# Side-chain replacements in an antibody Fv against a Patescibacteria regulator

How does an antibody grip a mostly helical surface where greasy and charged side chains lie close together? This site, on a transcriptional regulator from the Patescibacteria group, mixes isoleucine, methionine and small residues with arginines, lysines and carboxylates. A binder has to cover the nonpolar parts without stranding polar groups away from water.

Target sequence, possibly a single domain: MDKALKQKLGHRFKIIEGQVRGLEEMLRKDIYCIDIITQISAVKHALAGIEDALMQNHLSTCVVHQMKKGKENTAIGEILKVYKLKRR

Starting Fv: VH: QVQLQQPGAELVRPGASVKLSCKASGYDFELGWINWFKQRPDQGLEWIGRIYAGYGETHYNQKFKDKAILTVDRSSSTAYMQLSSLTSEDSAVYYCTRDDPAGFIFFVPVYWGQGTSVTVSS VL: DVVMTQTPLSLPVSLGDQASISCRSSQTLNEDKAKFLLHWYLQKPGQSPKLLIYKASNRASGVPDRFSGSGSGTDFTLKISRVEAEDLGVYFCSQYYRSSITFGGGTKLEIK

A model of the two together, with the target as the first chain:
């Protein structure tokens, strides 16, 4: 993974960490549940963006290399595991 | 450095529509809410609505539900507000704002654009 | 609908004076929730508003310690211990309630 992508995703993780802390505070303060749920959806979106970036990097680096090296079954198997995880 | 760039002025005719822009830079545009406010002299600040830049979810002040439409263009990191059926009551300064998720001041306008002065005249 | 009432509407001061601005919310919330949702902004002449105090008493980044906020329930106060020229402008309180943001009418801090 190149340095720029790692730095970008690291920054997103720091934002998400703070947003989760803020969600816990909203719960403790008995803030309107719809507002808490709204912000939970924002955190889920942020995490999904990290997943998408990681999968794109994996496909464009590791999977391309595996296909060129005759490791197609390993590449397909790992992608299918992710697909099954996200389907659940 | 978080910045929200708005055009300084718009002159429009009664009955027309205008689309106000808010170009963001210096932060992860998709990870936050853009709120919009109206300020008229002697009437203070009114909240119009907000949009989540990541997936376009909107919340509107009921007063503005039929007046304003909020959108985003993620590729240009730009939020938009379209105002329709303009009257003299719509002459105001309009601000876009941004929360600071890293500072954890949730749902609070922290960063403000410089505002667009909309003048509705014939 | 939440109504935020600020007093005074205009506050003439001399430089170096202490200033006190009040904000009353029509929303009767418990003390912790009311503080969590209450914020203060300063709009200097010719500028957009800037966050000054959040959650009733916390200074935003870069805000001098001569600014302090206090209060609970429905009544909140912003104090400036020694007014400087850069403090002049209009002060707004705001309260977040069920996805909505409501501002007070403003208090203009100006030179006598």
């Amino acid at each position: 993974m190149d340095k720029a992508l790692k730095q970008k995703l690291g920054h997103r993780f720091k934002i998400i960490e703070g947003q989760v802390r803020g969600l816990e505070e909203m719960l403790r303060k008995d803030i309107y549940c719809i507002d808490i749920i709204t912000q939970i959806s924002a955190v889920k979106h942020a995490l999904a963006g990290i997943e998408d970036a990681l999968m794109q990097n994996h496909l464009s680096t590791c999977v391309v290399h595996q296909m060129k090296k005759g490791k197609e079954n390993t590449a397909i198997g790992e992608i299918l595991k992710v697909y099954k995880l996200k389907r659940r | 450095q978080v910045q929200l760039q708005q055009p300084g002025a718009e002159l429009v005719r009664p009955g027309a529509s205008v689309k106000l822009s808010c170009k963001a830079s210096g932060y992860d545009f998709e990870l936050g809410w853009i709120n919009w406010f109206k300020q008229r002299p002697d009437q203070g600040l009114e909240w119009i609505g907000r949009i989540y830049a990541g997936y376009g979810e909107t919340h509107y002040n009921q007063k503005f539900k039929d007046k304003a439409i909020l959108t985003v263009d993620r590729s240009s990191s730009t939020a938009y507000m379209q105002l329709s059926s303009l009257t003299s009551e719509d002459s105001a300064v309009y601000y876009c704002t941004r929360d600071d998720p890293a500072g954890f001041i949730f749902f609070v306008p922290v960063y403000w654009g410089q505002g667009t002065s909309v003048t509705v005249s014939s | 609908d939440v109504v935020m009432t600020q007093t005074p509407l205009s506050l003439p001061v001399s430089l170096g004076d202490q200033a006190s601005i009040s904000c009353r919310s029509s929303q009767t919330l418990n003390e912790d929730k009311a503080k969590f949702l209450l914020h203060w902004y300063l709009q200097k002449p010719g500028q957009s508003p800037k966050l000054l105090i959040y959650k009733a008493s916390n200074r935003a980044s870069g805000v001098p310690d001569r600014f302090s906020g206090s209060g609970s329930g429905t009544d909140f106060t912003l104090k400036i211990s020694r007014v400087e020229a850069e403090d002049l402008g209009v002060y707004f309180c705001s309260q977040y309630y069920r996805s909505s943001i409501t501002f007070g009418g403003g208090t203009k801090l100006e030179i006598k």

Nothing here is measured: the structures and binding effects are all computational predictions. Numbering runs sequentially along each chain, without an antibody numbering scheme. Each mutant is built on and compared with the reference, meaning the best design so far.

## Heavy-chain L31I and light-chain R98W

Heavy-chain L31, in CDR-H1, rests against target R12, I15 and A46, while light-chain R98, in CDR-L3, lies against target Y32. The mutant is predicted to bind worse, so the starting design remains the reference.

Tryptophan keeps the Y32 contact, but isoleucine loses I15. Branching nearer the backbone may shorten its reach, although either replacement could be responsible.

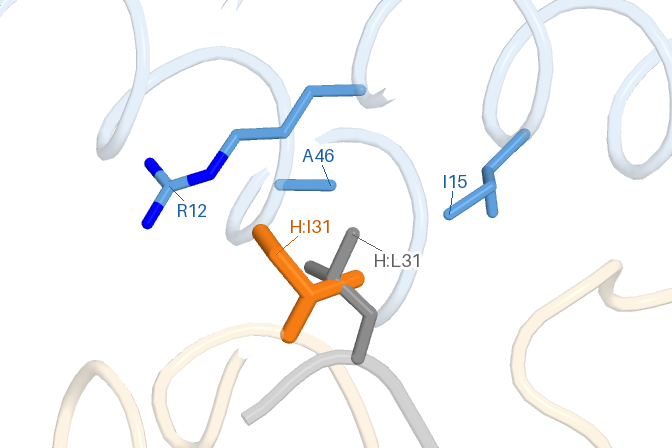
Heavy-chain L31I beside target R12, I15 and A46, with the old side chain gray, the new one orange and target residues blue, as in all close-ups. In every panel, a dashed line is a polar contact in that particular model; the discussion ignores those that don't recur across predictions.

## Heavy-chain Y52H and F107Y

In CDR-H2, Y52 touches target A42 and H45 and hydrogen-bonds to the A42 backbone. F107, in CDR-H3, contacts target Q39. This pair is expected to enhance affinity, and both replacements enter the reference.

Histidine keeps only the packing against A42. The new tyrosine meets target M26 and D35 and hydrogen-bonds to the D35 backbone, a plausible source of the gain because it adds a polar anchor to an aromatic ring. Elsewhere, heavy-chain E30 gains a salt bridge with target R12, and heavy-chain Y55 moves its hydrogen bond from the target backbone at A42 to T38.

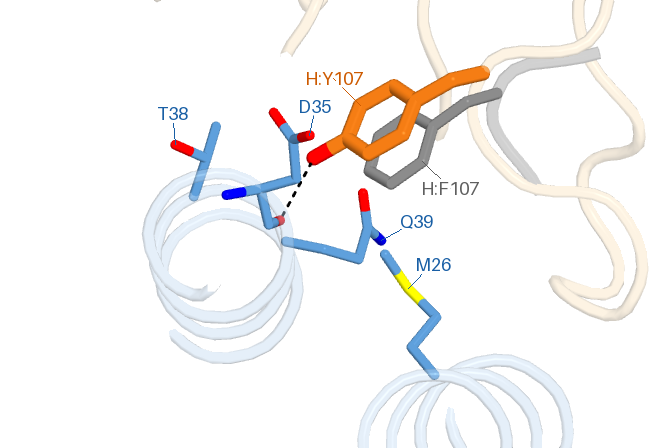
Heavy-chain F107Y with target M26, D35, T38 and Q39.

## Heavy-chain Y55V and P101K

Besides that hydrogen bond, Y55 covers target S41, A42 and H45. P101, in CDR-H3, only grazes target I15. Predicted binding is essentially unchanged, and neither replacement is kept.

Valine retains A42 and H45, and lysine is as peripheral as proline. New backbone hydrogen bonds, from heavy-chain G54 to target H45 and heavy-chain G103 to target Q19, may offset the loss of the tyrosine.

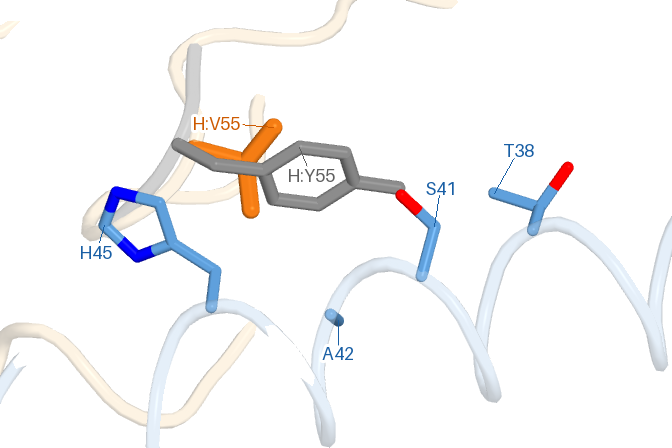
Heavy-chain Y55V with target T38, S41, A42 and H45.

## Heavy-chain E30K and light-chain F36G

Heavy-chain E30 pairs with target R12. Light-chain F36, in CDR-L1, spreads across target E25, M26, K29 and I31. The mutant is expected to be a much weaker binder and is dropped.

Lysine finds no stable partner, and glycine just brushes K29. Both changes look costly: one turns a complementary charge into a like charge, and the other removes a ring that shields nonpolar surface.

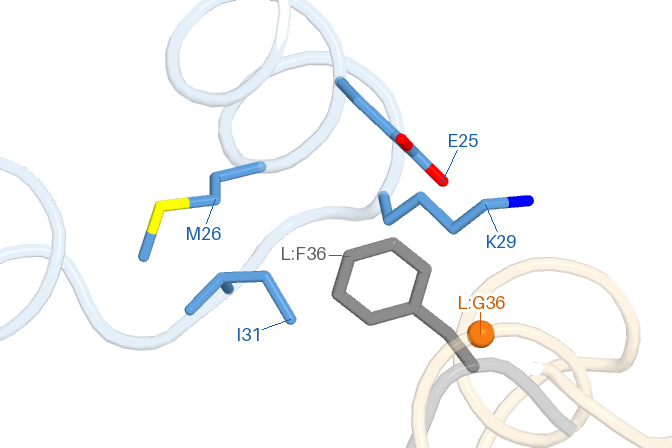
Light-chain F36G with target E25, M26, K29 and I31.

## Heavy-chain L31M and Y55N

L31 touches target R12, I15 and A46, with a backbone hydrogen bond to target Q19. Y55 lies over target S41, A42 and H45 and bonds to the T38 backbone. The combination is predicted to be advantageous and becomes the reference.

Methionine preserves the leucine's contacts and also reaches target I16, whereas asparagine touches only H45. A longer, flexible chain may fit the nonpolar patch better, but its contribution is not isolated.

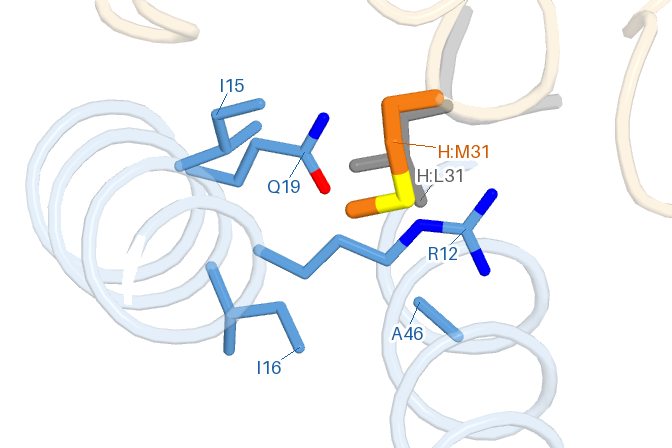
Heavy-chain L31M with target R12, I15, I16, Q19 and A46.

## Heavy-chain N55M and F106L

N55 contacts target H45, and F106, in CDR-H3, sits among target Q19, G22, L23, M26 and Q39. Predicted binding is improved, so both replacements are carried forward.

Methionine recovers S41 and A42. Leucine reaches the same residues as phenylalanine, and neighboring heavy-chain Y107 now touches Q39. The smaller side chain may let the loop settle more comfortably against the helices.

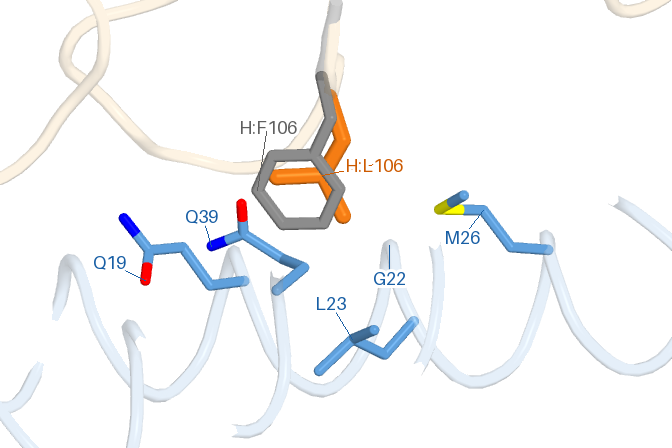
Heavy-chain F106L with target Q19, G22, L23, M26 and Q39.

## Heavy-chain M55N and light-chain Y96F

Heavy-chain M55 spans target S41, A42 and H45. Light-chain Y96, in CDR-L3, both leans on and hydrogen-bonds to target D35. These replacements are predicted to be tolerated, without displacing the reference.

Asparagine again touches only H45, and phenylalanine stays against D35 without the hydrogen bond. Neither the methionine nor the hydroxyl seems essential, which hints that heavy-chain F106L matters more in the preceding gain.

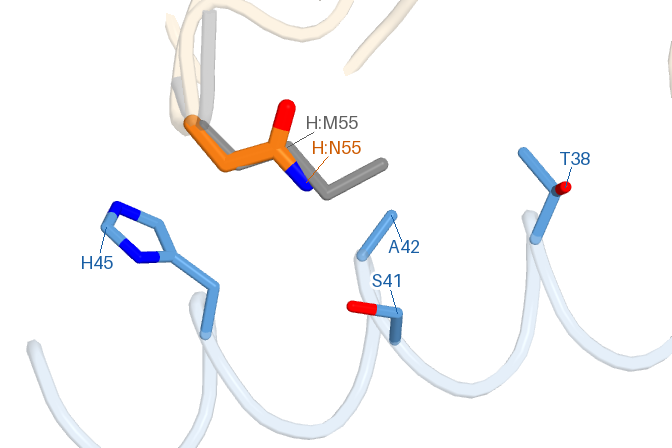
Heavy-chain M55N with target T38, S41, A42 and H45.

## Heavy-chain D28L and light-chain F36L

Heavy-chain D28, in CDR-H1, lies alongside target R12 and forms a salt bridge with it. Light-chain F36 covers target E25, M26, K29 and I31. The pair is expected to reduce affinity sharply and is discarded.

Heavy-chain L28 touches R12 but cannot pair with its charge, and light-chain L36 misses M26. Heavy-chain F104 also loses target G18 and R21. Nonpolar character alone may be insufficient at one or both positions.

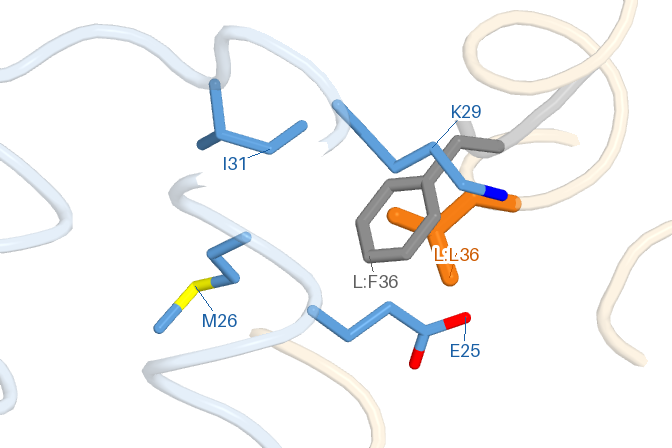
Light-chain F36L with target E25, M26, K29 and I31.

## Heavy-chain G54D and Y107D

G54, in CDR-H2, makes a backbone hydrogen bond to target H45. Y107 contacts target M26, D35 and Q39 and bonds to the D35 backbone. This mutant is predicted to bind far worse, leaving the reference in place.

Heavy-chain D54 merely skims target H45 and A46, while heavy-chain D107 has no lasting contact. A short carboxylate is probably a poor substitute for a ring between a methionine and another acid, and losing glycine may also strain CDR-H2.

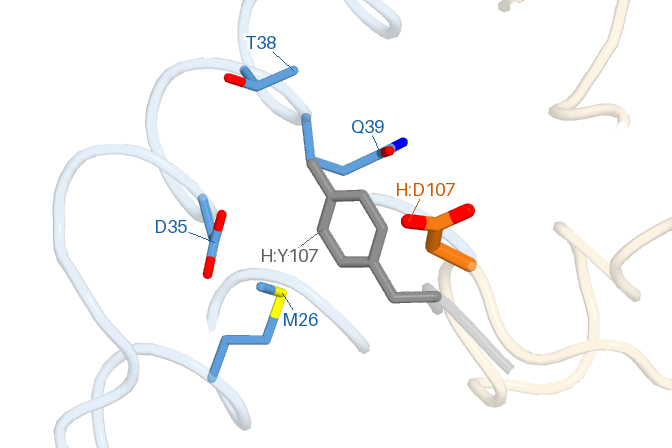
Heavy-chain Y107D with target M26, D35, T38 and Q39.

## Heavy-chain D28E and M31L

D28 pairs with target R12, while M31 touches target R12, I15, I16 and A46 and bonds through its backbone to Q19. Affinity is expected to stay about the same, and the reference stands.

Glutamate preserves the salt bridge and adds target H11 and I15. Leucine gives up I16, and heavy-chain E30 loses its bridge to R12. The gains and losses may cancel, or these conservative replacements may each matter little.

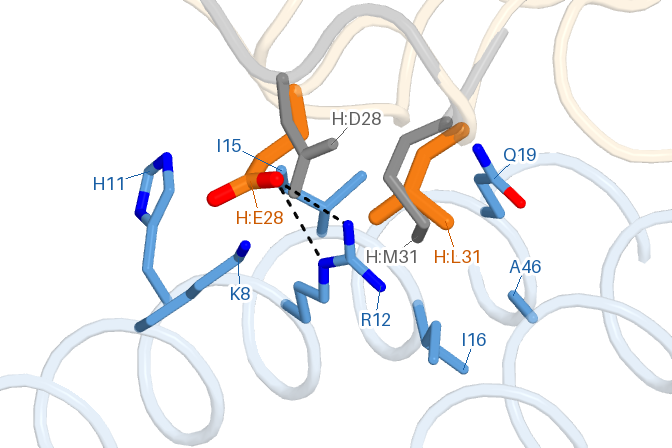
Heavy-chain M31L and D28E with target K8, H11, R12, I15, I16, Q19 and A46.

## Heavy-chain D28Y and light-chain Y96E

Heavy-chain D28 supplies a counter-charge to target R12, and light-chain Y96 hydrogen-bonds to target D35. Predicted binding is reduced, so neither replacement is retained.

The new tyrosine spreads over target K8, H11, R12 and I15 but forms no salt bridge. Glutamate puts negative charge beside D35, and light-chain S99 loses its backbone bond to that residue. Broader contact apparently fails to make up for poorer charge matching.

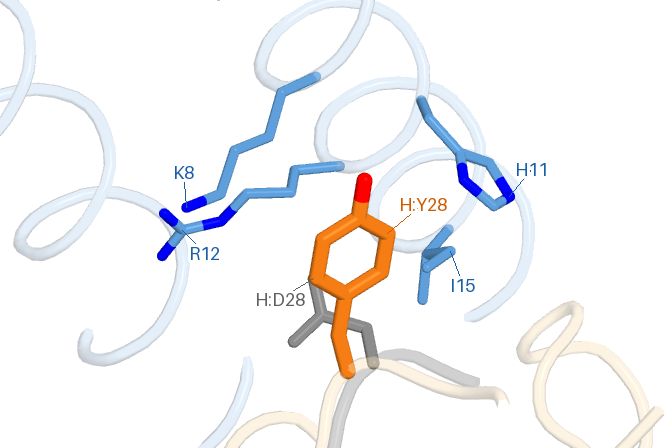
Heavy-chain D28Y with target K8, H11, R12 and I15.

## Heavy-chain G54Y and A102V

G54 bonds through its backbone to target H45, and A102, in CDR-H3, lightly touches target K14, I15 and G18. The change is predicted to be severely damaging and is set aside.

Tyrosine rests on H45 without the hydrogen bond, and valine remains marginal. Heavy-chain L106 loses target L23 and Q39, and heavy-chain Y107 loses its bond to the target D35 backbone. Added bulk at either position may unseat CDR-H3.

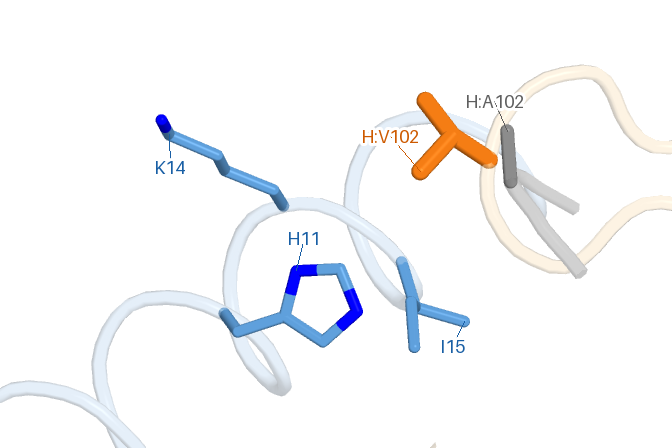
Heavy-chain A102V with target H11, K14 and I15.

## Heavy-chain P101K and F104R

P101 sits at the edge of target I15, while F104, also in CDR-H3, lies against target G18 and R21. The mutant is predicted to bind about as well as the reference and is not adopted.

Lysine again contributes little contact. Arginine keeps G18 but brings positive charge near R21. The contacts do not explain why this is tolerated.

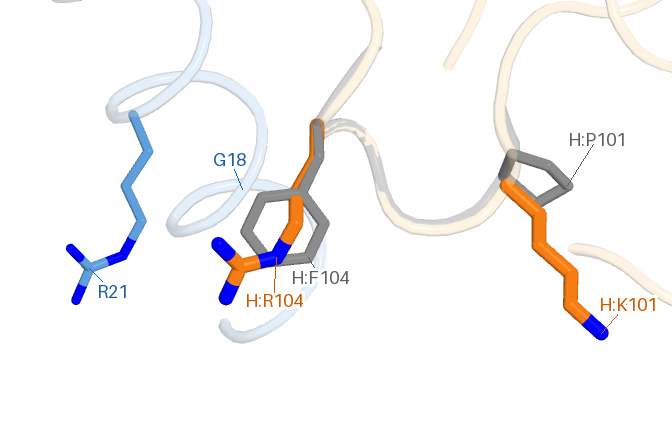
Heavy-chain F104R and P101K with target G18 and R21.

## Light-chain L37S and S99P

L37, in CDR-L1, touches target I31. S99, in CDR-L3, hydrogen-bonds to target D35 through both backbone and side chain. No real change in affinity is predicted, so the reference keeps both original residues.

Neither new residue holds a steady contact. However, heavy-chain F104 gains target Q19 and Q39, and heavy-chain L106 gains D35, so a rearranged CDR-H3 may compensate.

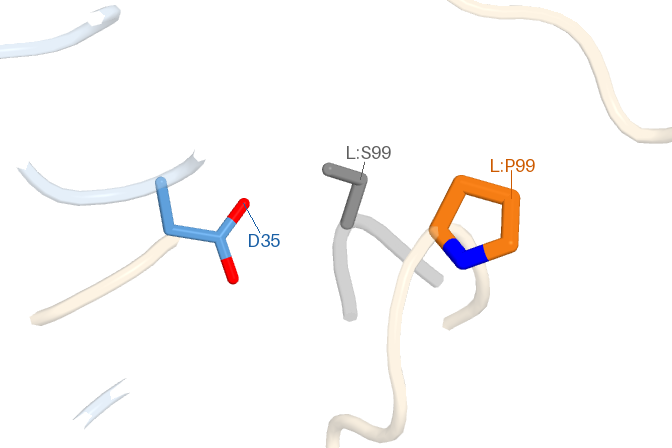
Light-chain S99P with target D35.

## Heavy-chain E57L and L106I

E57, in CDR-H2, makes only glancing contact with target T38. L106 nestles among target Q19, G22, L23, M26 and Q39. The pair is predicted to be tolerated but brings no gain, and it is not carried forward.

The new leucine remains at the fringe, and isoleucine keeps every partner except L23. This hollow seems to accept either branched aliphatic shape.

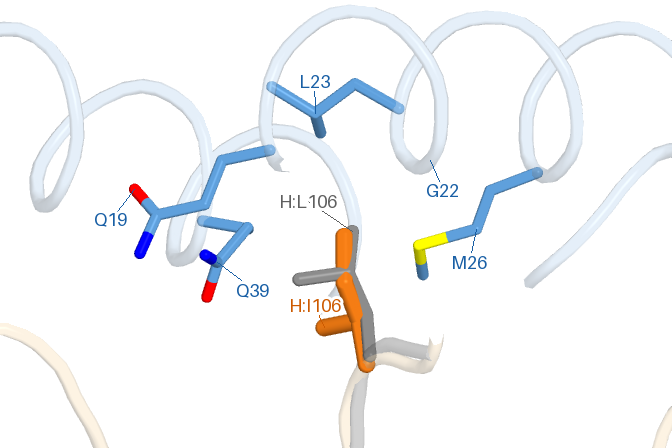
Heavy-chain L106I with target Q19, G22, L23, M26 and Q39.

## Heavy-chain L106Y and light-chain Y96K

Heavy-chain L106 occupies the hollow by target G22, L23 and M26, while light-chain Y96 leans on and bonds to target D35. A weaker binder is expected, and the reference is retained.

Tyrosine hydrogen-bonds to the target Q19 backbone but loses L23 and M26. Lysine forms a salt bridge with D35, yet light-chain S99 loses its backbone bond there and heavy-chain E30 loses its bridge to target R12. The new polar interactions probably do not repay these losses.

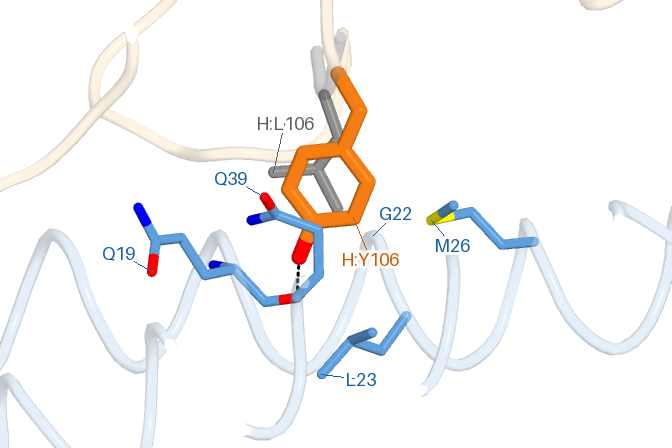
Heavy-chain L106Y with target Q19, G22, L23, M26 and Q39.

## Heavy-chain H52L and P101S

H52 rests against target A42, and P101 grazes target I15. Predicted binding is greatly reduced, and the mutant is rejected.

Leucine still touches A42, and serine skims I15 and Q19, so local contacts explain little. Farther away, heavy-chain L106 loses target Q19, G22 and L23, suggesting an indirect shift of CDR-H3. Since lysine is tolerated at heavy-chain position 101, loss of proline alone is an unlikely cause.

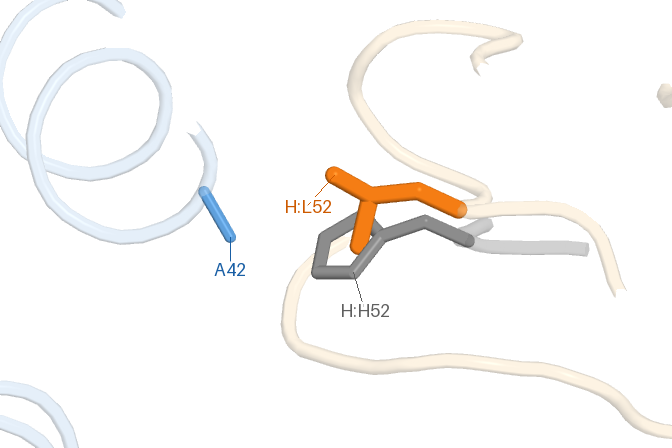
Heavy-chain H52L with target A42.

## The resulting Fv and the target's preferences

The best design is the reference established by heavy-chain N55M and F106L. Relative to the start, it carries heavy-chain L31M, Y52H, Y55M, F106L and F107Y, with the light chain unchanged. It is predicted to bind far better than the starting Fv, and its interface is modelled with confidence.

Final sequence: VH: QVQLQQPGAELVRPGASVKLSCKASGYDFEMGWINWFKQRPDQGLEWIGRIHAGMGETHYNQKFKDKAILTVDRSSSTAYMQLSSLTSEDSAVYYCTRDDPAGFILYVPVYWGQGTSVTVSS VL: DVVMTQTPLSLPVSLGDQASISCRSSQTLNEDKAKFLLHWYLQKPGQSPKLLIYKASNRASGVPDRFSGSGSGTDFTLKISRVEAEDLGVYFCSQYYRSSITFGGGTKLEIK

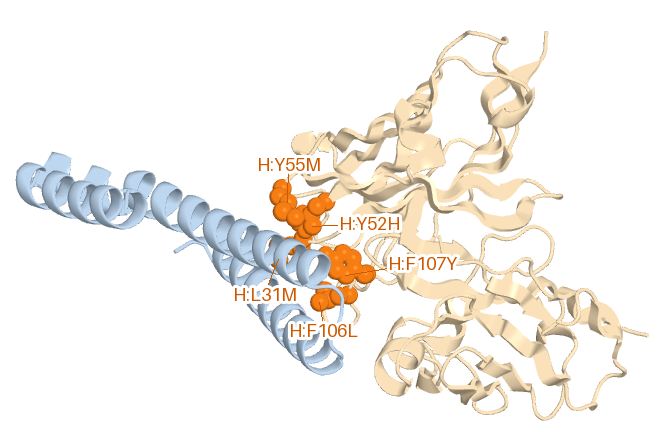
The whole final complex, with the target pale blue, the binder pale orange and side chains that differ from the start shown as orange spheres.

Because every mutant combines replacements, preferences at single positions remain inferences. At the center, the predictions favor a medium-sized aliphatic side chain at heavy-chain 106, facing target G22, L23 and M26, and tyrosine at heavy-chain 107, reaching the target D35 backbone. On one flank, they favor an acid at heavy-chain 28, and probably 30, for target R12, with methionine or leucine at heavy-chain 31 over target I15. On the other, they favor phenylalanine at light-chain 36 across target M26 and I31, and a neutral aromatic at light-chain 96 beside target D35.

Near target A42 and H45, the predictions favor keeping heavy-chain H52 and G54, while heavy-chain 55 accepts varied side chains. They argue against shrinking light-chain F36, crowding heavy-chain G54, removing the counter-charges to target R12, or placing an acid next to target D35.